# Minibinder interface with the Methanothermobacter manganese transport regulator

The target is the manganese transport regulator from Methanothermobacter.

Target sequence: MELTRSMENYLETLYRLSSHGIVKTSDLSSRMNVRPSSVTQMLKRLHEMGLVIYHPYLGAELTDEGREIAEMVLRRHMILECFFHNVLGMDLDSSYEEASRMKHELFRETELALMRYLRNPARCPHGIPIP

Starting binder sequence: KFNLEKFLERMIKALKKESDDEDKERVEKAISKLEKAVDVLKEFKKENGDDADDDEKLIKAIKKAN

Computed backbone of the complex, before any changes:
């Protein structure tokens, strides 16, 4: 399955905003600073790929497959945050944003090695559990 | 086998491709932190002749330099 960086960002954001329910189009639009029409277009595409269930006029929720991908992307984001913040001494906002740029390029072998170096952190620097 | 120095250098190259970004100052600051970390690792390796089992010592050296 071929995923773009944008698709991965949407799946991660859906996971972050999810409270075991539907994430509203307006909440995605606000969080990602993207037009509602662009959100709708992407959610329809992710629905066709089997990664979300799109609910017209409401929003979307992750399928099991979509959730697996979202957890992987989020884990990589948070591992990189820990590295930037706890090892390199970058502030929280910079750590979050630069980790967000690089999470898409992180191979599984690299992800596992970083976890070992960081002594398997349970939480990101913001205190949120790493999936 | 995972190589921390190569990983840092790869991250530096990736961030340098992010030209014309409104976050240019933040990206350059991140590159500076990464370049410093690479320098620390190179110096540590010259003085200690490290192997793979000393990766935690490499991390500690980087943290200490910051």
């Amino acid at each position: 399955m071929e995923l773009t960086r944008s698709m991965e960002n949407y799946l991660e954001t859906l996971y972050r905003l999810s409270s075991h329910g539907i994430v509203k189009t307006s909440d995605l639009s606000s969080r990602m600073n993207v037009r509602p029409s662009s959100v709708t277009q992407m959610l329809k595409r992710l629905h066709e790929m089997g990664l979300v269930i799109y609910h017209p006029y409401l929003g979307a929720e992750l399928t099991d497959e979509g959730r697996e991908i979202a957890e992987m992307v989020l884990r990589r984001h948070m591992i990189l945050e820990c590295f930037f913040h706890n090892v390199l001494g970058m502030d929280l906002d910079s750590s979050y944003e630069e980790a967000s740029r690089m999470k898409h390029e992180l191979f599984r072998e690299t992800e596992l090695a970083l976890m070992r170096y960081l002594r398997n952190p349970a939480r990101c620097p913001h205190g949120i559990p790493i999936p | 086998k995972f190589n921390l120095e190569k990983f840092l250098e790869r991250m530096i190259k990736a961030l340098k491709k992010e030209s014309d970004d409104e976050d240019k100052e933040r990206v350059e600051k991140a590159i500076s932190k990464l370049e410093k970390a690479v320098d620390v690792l190179k110096e540590f390796k010259k003085e200690n002749g490290d192997d793979a089992d000393d990766d935690e010592k490499l991390i500690k050296a980087i943290k200490k330099a910051n």

Structures and outcomes alike are computational: a prediction, not an assay, decides each verdict.

## Binder helix 1 and the N-terminus

If F7Q is applied to the starting binder, predicted binding goes down. Binder F7 rests against target L106, T110 and L114. Glutamine hydrogen-bonds to T110 but leaves both leucines, which suggests that a polar contact cannot replace the ring's hydrophobic coverage. The starting binder remains the template, the best design so far, on which each mutant is built.

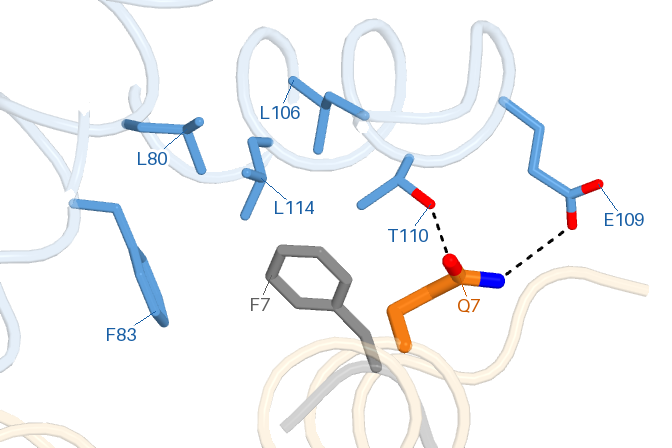
F7Q beside target L106, T110 and L114, with the old side chain gray, the new one orange and target residues blue. Only one of the repeated predictions is pictured each time, with dashes for its possible hydrogen bonds; only those that persist from model to model count as bonds in the text.

Against the target, L15F makes for an essentially unchanged binder in the prediction. Binder L15 only grazes target E98, R101 and M102, while phenylalanine packs against all three and F84. Binder M11 loses target M102, however, which may offset the gain. The template keeps leucine.

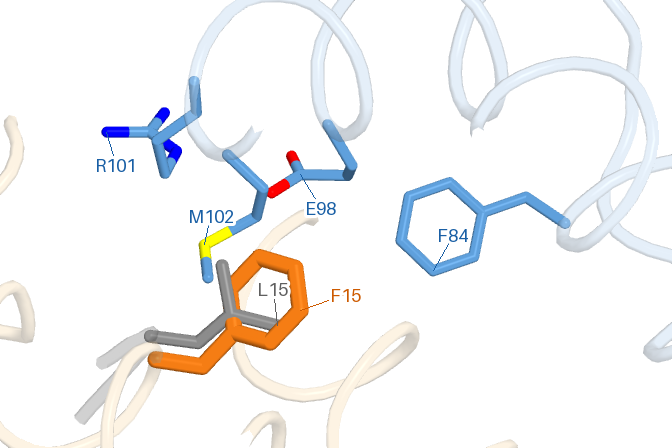
L15F among target F84, E98, R101 and M102.

K1E versus the template is a tie in predicted binding, and lysine stays. Binder K1 only brushes target E109, and glutamate finds no lasting partner, so the charge at this terminus seems to matter little.

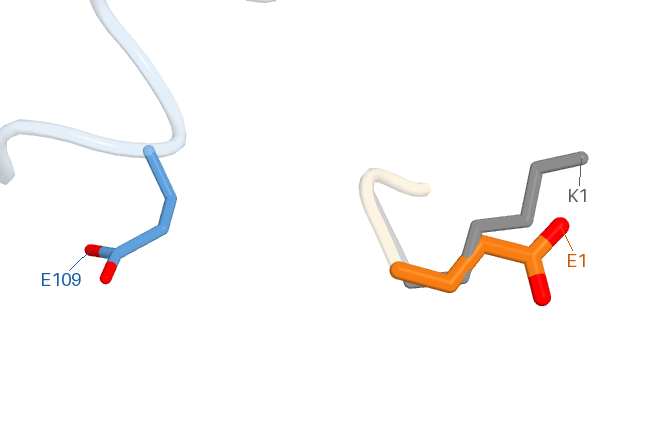
K1E near target E109.

## Binder helix 3 along target V87 and Y117

If D23N, D55Y and K63I are applied together, predicted binding drops sharply, and the mutant is discarded. In the template, binder D23 forms a salt bridge with target R101, binder D55 hydrogen-bonds to target Y117, and binder K63 lies against target V87. The mutant cannot be placed reliably on the target, so its contacts offer no explanation.

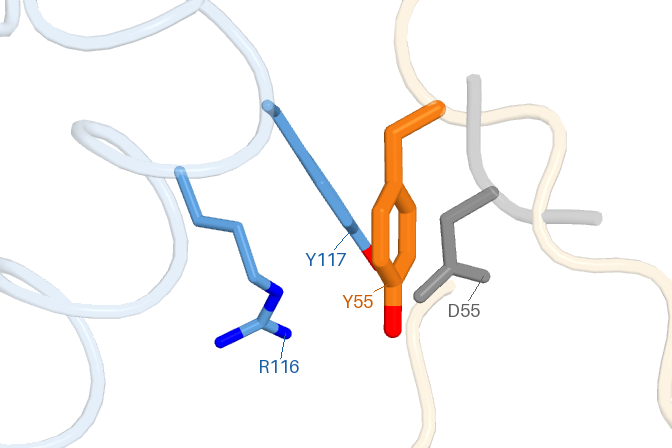
D55Y near target R116 and Y117, with the mutant laid onto the template's pose.

Combining L34F, D55E and I59K makes for a worse predicted binder, and the template stands. Binder L34 normally meets target L88, while binder D55 meets target Y117 and binder I59 spans target V87 and Y117. The mutant's binding position is uncertain. A charge in the hydrophobic site of I59 is a plausible cost, but is not tested alone.

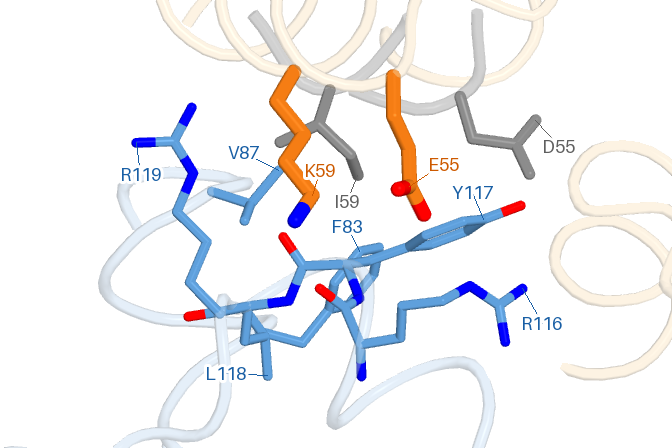
I59K and D55E near target F83, V87 and Y117, with the mutant laid onto the template's pose.

K63M versus the template comes out about even in predicted binding, so it is not adopted here. Both side chains lie against target V87, where the aliphatic stem of lysine may do much the same job as methionine.

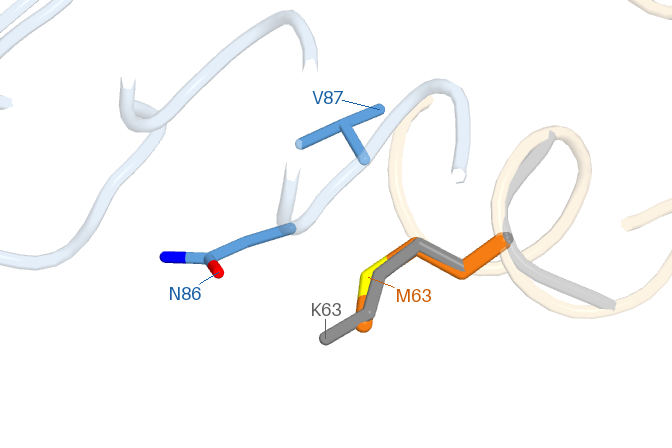
K63M beside target N86 and V87.

## Target R101 and the V87 edge

If A14F is applied to the binder, predicted binding goes up. Binder A14 has no consistent contact, whereas phenylalanine reaches target R101, M102 and E105. The ring probably fills unused space, covering the methionine and the aliphatic parts of the two charged side chains. This mutant becomes the template.

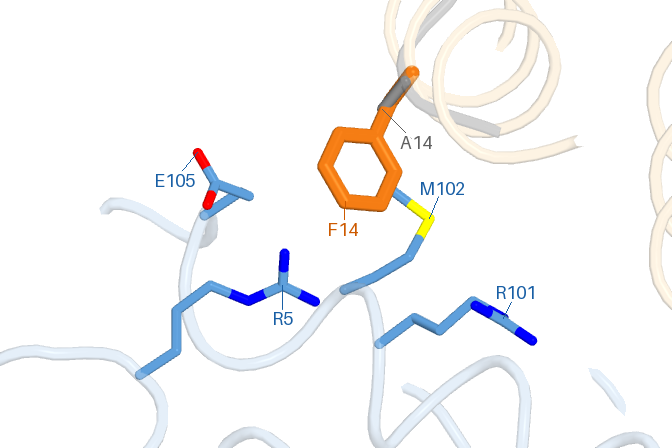
A14F beside target R101, M102 and E105.

Together, V27S, D55N and K63M make for a better predicted binder, and all three are carried forward. Binder V27 only skims target E98 and R101, while serine hydrogen-bonds to both. Binder N55 stays against target Y117 without the former hydrogen bond, and binder M63 stays on target V87. Binder F7 and M11 also gain contact with target F83. A small hydroxyl plausibly suits the charged patch better than valine does, but no single mutation can be credited.

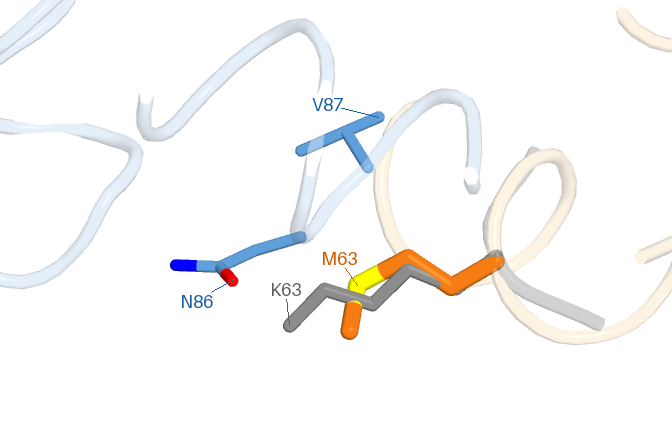
K63M next to target N86 and V87.

## Target L114 and the stretch from F83 to M90

F7L with N66Q versus the template: the predicted advantage goes to the template, which is retained. Leucine keeps target T110 and L114 but does not reach F83 or L106. Binder Q66 rests against target L88, giving up asparagine's hydrogen bonds to the backbone of target V87 and L88. Either the thinner hydrophobic coverage or the lost bonds could be responsible.

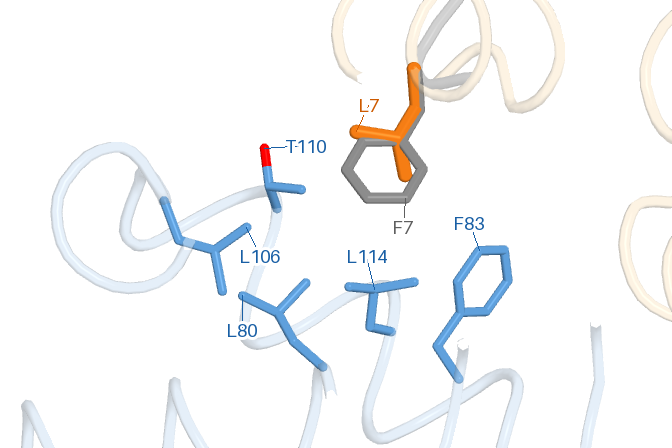
F7L among target F83, L106, T110 and L114.

If E5Q, D54N and M63K are applied, predicted binding falls steeply, and none is kept. Binder positions 5 and 54 have no stable target contact before or after. Binder K63 still meets target V87 and adds a hydrogen bond to the backbone of target N86. These local changes do not explain the fall, though binder L4 and F7 both lose target F83, which may contribute.

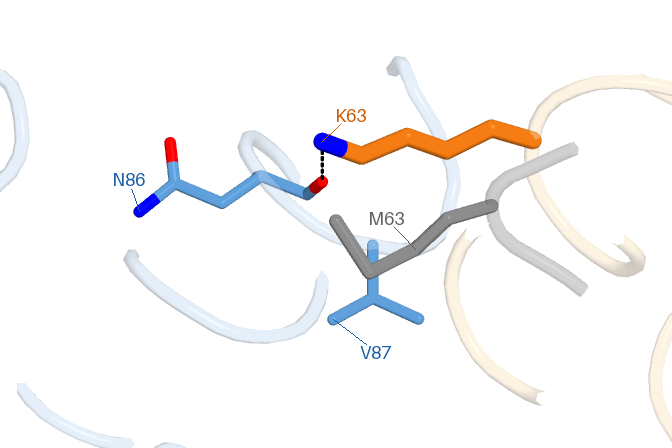
M63K beside target N86 and V87.

Against the target, R26F, K33Y and E56Q make for a worse predicted binder, leaving the template as it is. Binder F26 reaches target S94, binder Y33 adds target G89 to lysine's contacts with L88 and M90, and binder Q56 trades packing against target Y117 for a hydrogen bond to its backbone. Binder S27 loses its bond to target E98, but the contacts give no clear cause.

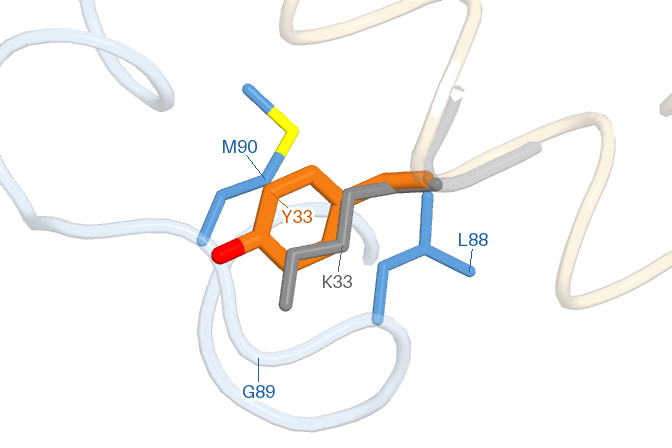
K33Y along target L88, G89 and M90.

## Binder helices 1 and 2 facing target E98 to L114

L15F with D23N versus the template: the predicted advantage goes to the mutant, which becomes the new template. Binder position 15 exchanges target M102 for F84, E98 and R101, and binder N23 settles against R101, which aspartate only grazes at this stage. Binder E18 gains a backbone hydrogen bond with target R101, and binder R26 forms a salt bridge with target E98 as binder S27 and A30 release it. Since L15F alone ties on the starting binder, the gain may come from D23N, from the pairing, or from the mutations adopted in between.

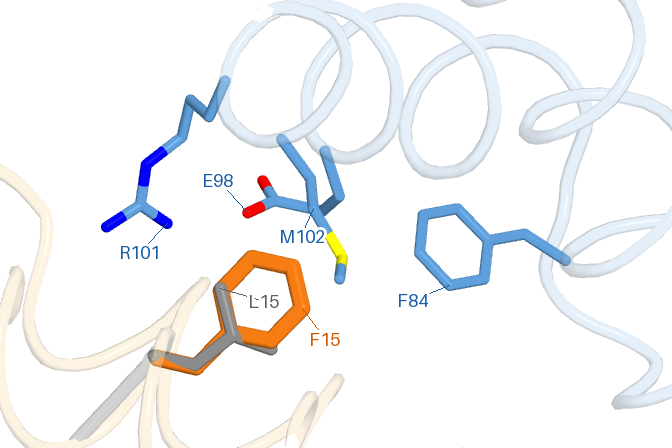
L15F surrounded by target F84, E98, R101 and M102.

If M11W, N23S and E56D are applied, predicted binding goes far down, and the mutant is dropped. Binder M11 touches target F83, F84 and M102, whereas tryptophan lies against M102 and E105, away from both rings. It may be too bulky for a site that accepts flexible methionine. Binder S23 also nearly loses target R101, while binder D56 keeps target Y117, so the cost may be shared.

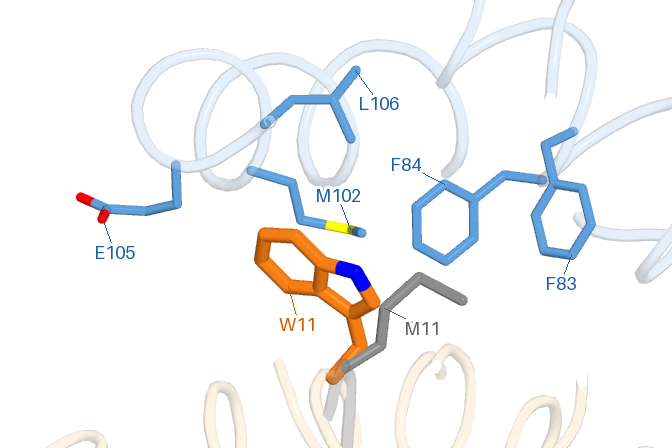
M11W among target F83, F84, M102 and E105.

Pairing F7L with E18Q makes for a much worse predicted binder, and neither is kept. Leucine again falls short of target L106. Binder Q18 loses both glutamate's salt bridge with target R5 and its backbone hydrogen bond with target R101. Both mutants carrying F7L fare poorly, which points toward a need for the ring, although neither isolates that mutation.

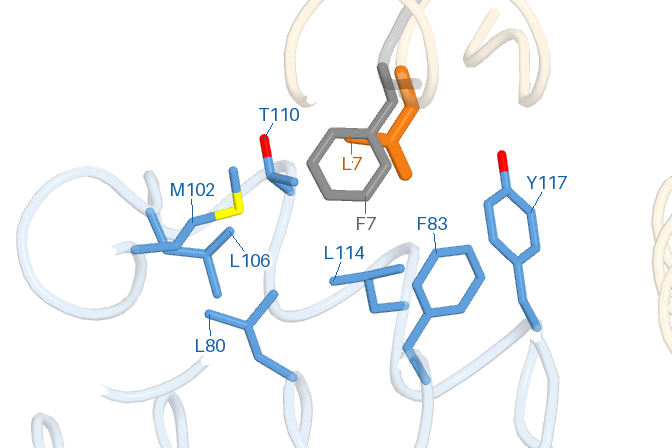
F7L near target F83, L106, T110 and L114.

E18S with R26A versus the template is a predicted tie, so the template stays. Binder position 18 loses its salt bridge with target R5, and binder position 26 loses its own with target E98, while the new serine hydrogen-bonds to target R101. The two bridges appear dispensable here, perhaps because water competes for such charged groups.

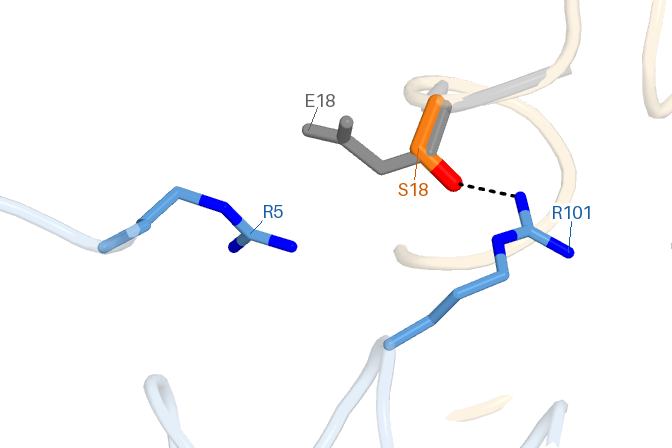
E18S near target R5 and R101.

If F7Y, F15Y and A30R are applied, predicted binding declines sharply, and the template is unchanged. The mutant has no dependable placement, so any explanation is tentative. The tyrosines add hydroxyls where binder F7 meets target L106 and L114 and binder F15 meets target F84. Arginine adds bulk and charge where binder A30 just reaches target M90 and E98. Any of these could disturb the fit.

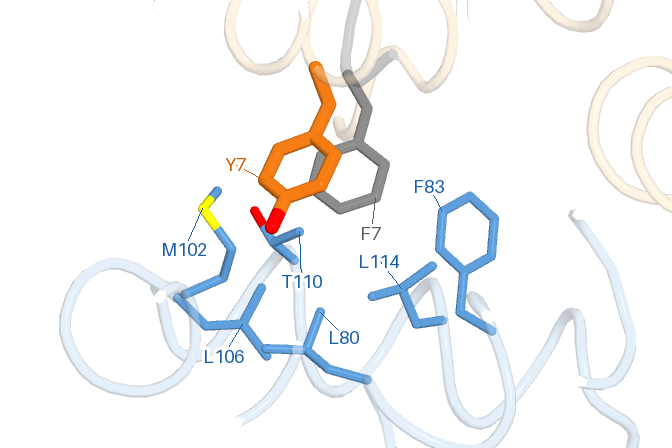
F7Y among target L80, F83, L106, T110 and L114.

## Binder helix 3 and target N86 to L88

Restoring the starting residues through N23D, N55D and M63K makes for a far worse predicted binder, and the reversions are rejected. The three positions keep their target partners, R101, Y117 and V87 respectively, and binder D55 even regains its hydrogen bond. Binder E18 loses its backbone bond with target R101, and binder R26 its bridge with target E98. The contacts do not account well for so large a drop, but the three neutral residues appear to be favored as a set.

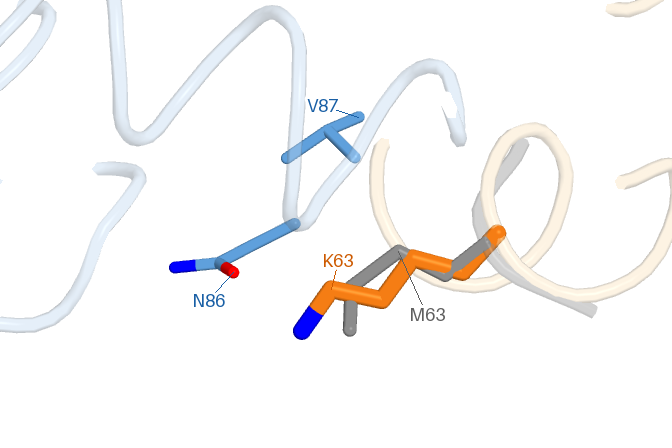
M63K next to target N86 and V87.

E56P with I62F versus the template: a large predicted advantage goes to the template. Binder F62 adds target L88 to isoleucine's contact with V87, but binder L34 loses L88. Binder P56 leaves target Y117 and only brushes target R119, and binder N55 loses Y117 too. Proline may distort helix 3, or the larger ring may crowd its neighbors. Neither mutation is kept.

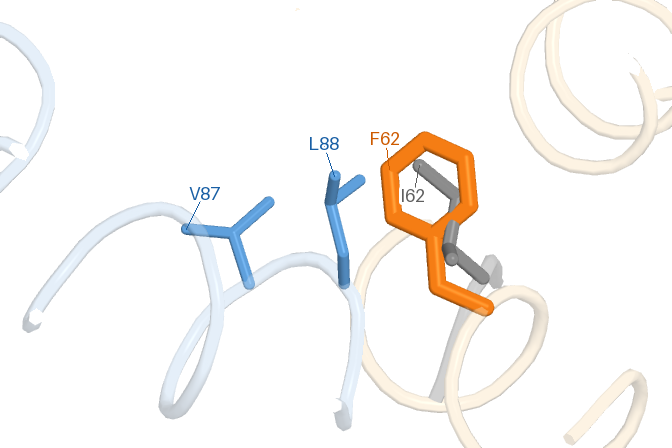
I62F beside target V87 and L88, with the template binder laid onto the mutant's pose.

## The whole interface

The best design carries A14F, L15F, D23N, V27S, D55N and K63M. It is predicted to bind far better than the starting binder, and its interface is modelled with confidence.

Final binder sequence: KFNLEKFLERMIKFFKKESDDENKERSEKAISKLEKAVDVLKEFKKENGDDADDNEKLIKAIMKAN

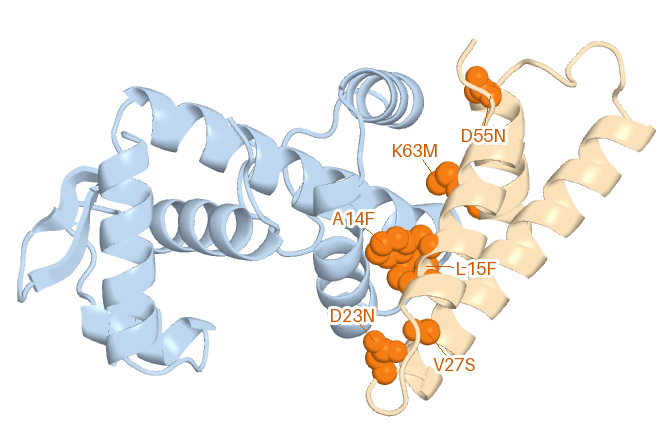
The final complex, with the target pale blue, the binder pale orange and side chains that differ from the start as orange spheres.

The predictions favor a hydrophobic face on binder helix 1: phenylalanine at 7 for target L106, T110 and L114, leucines at 4 and 8 for target F83, and methionine at 11 for target F83, F84 and M102. Phenylalanine at 14, over target R101, M102 and E105, is the only gain traced to a single mutation. Aliphatic side chains at binder positions 34, 59 and 62 cover target V87, L88 and Y117.

Around target E98 and R101, the predictions favor binder F15 together with the small, neutral, polar N23 and S27. On binder helix 3, they favor uncharged N55 and M63. All five are supported only in combination, while the salt bridges from binder E18 and R26 appear optional.

The predictions argue against replacing binder F7, most directly with glutamine. With less certainty, because the mutations come in groups, they also disfavor tryptophan at 11, arginine at 30, proline at 56, lysine at 59 and phenylalanine at 62. Added contacts at the edges tend not to pay when the hydrophobic packing loosens.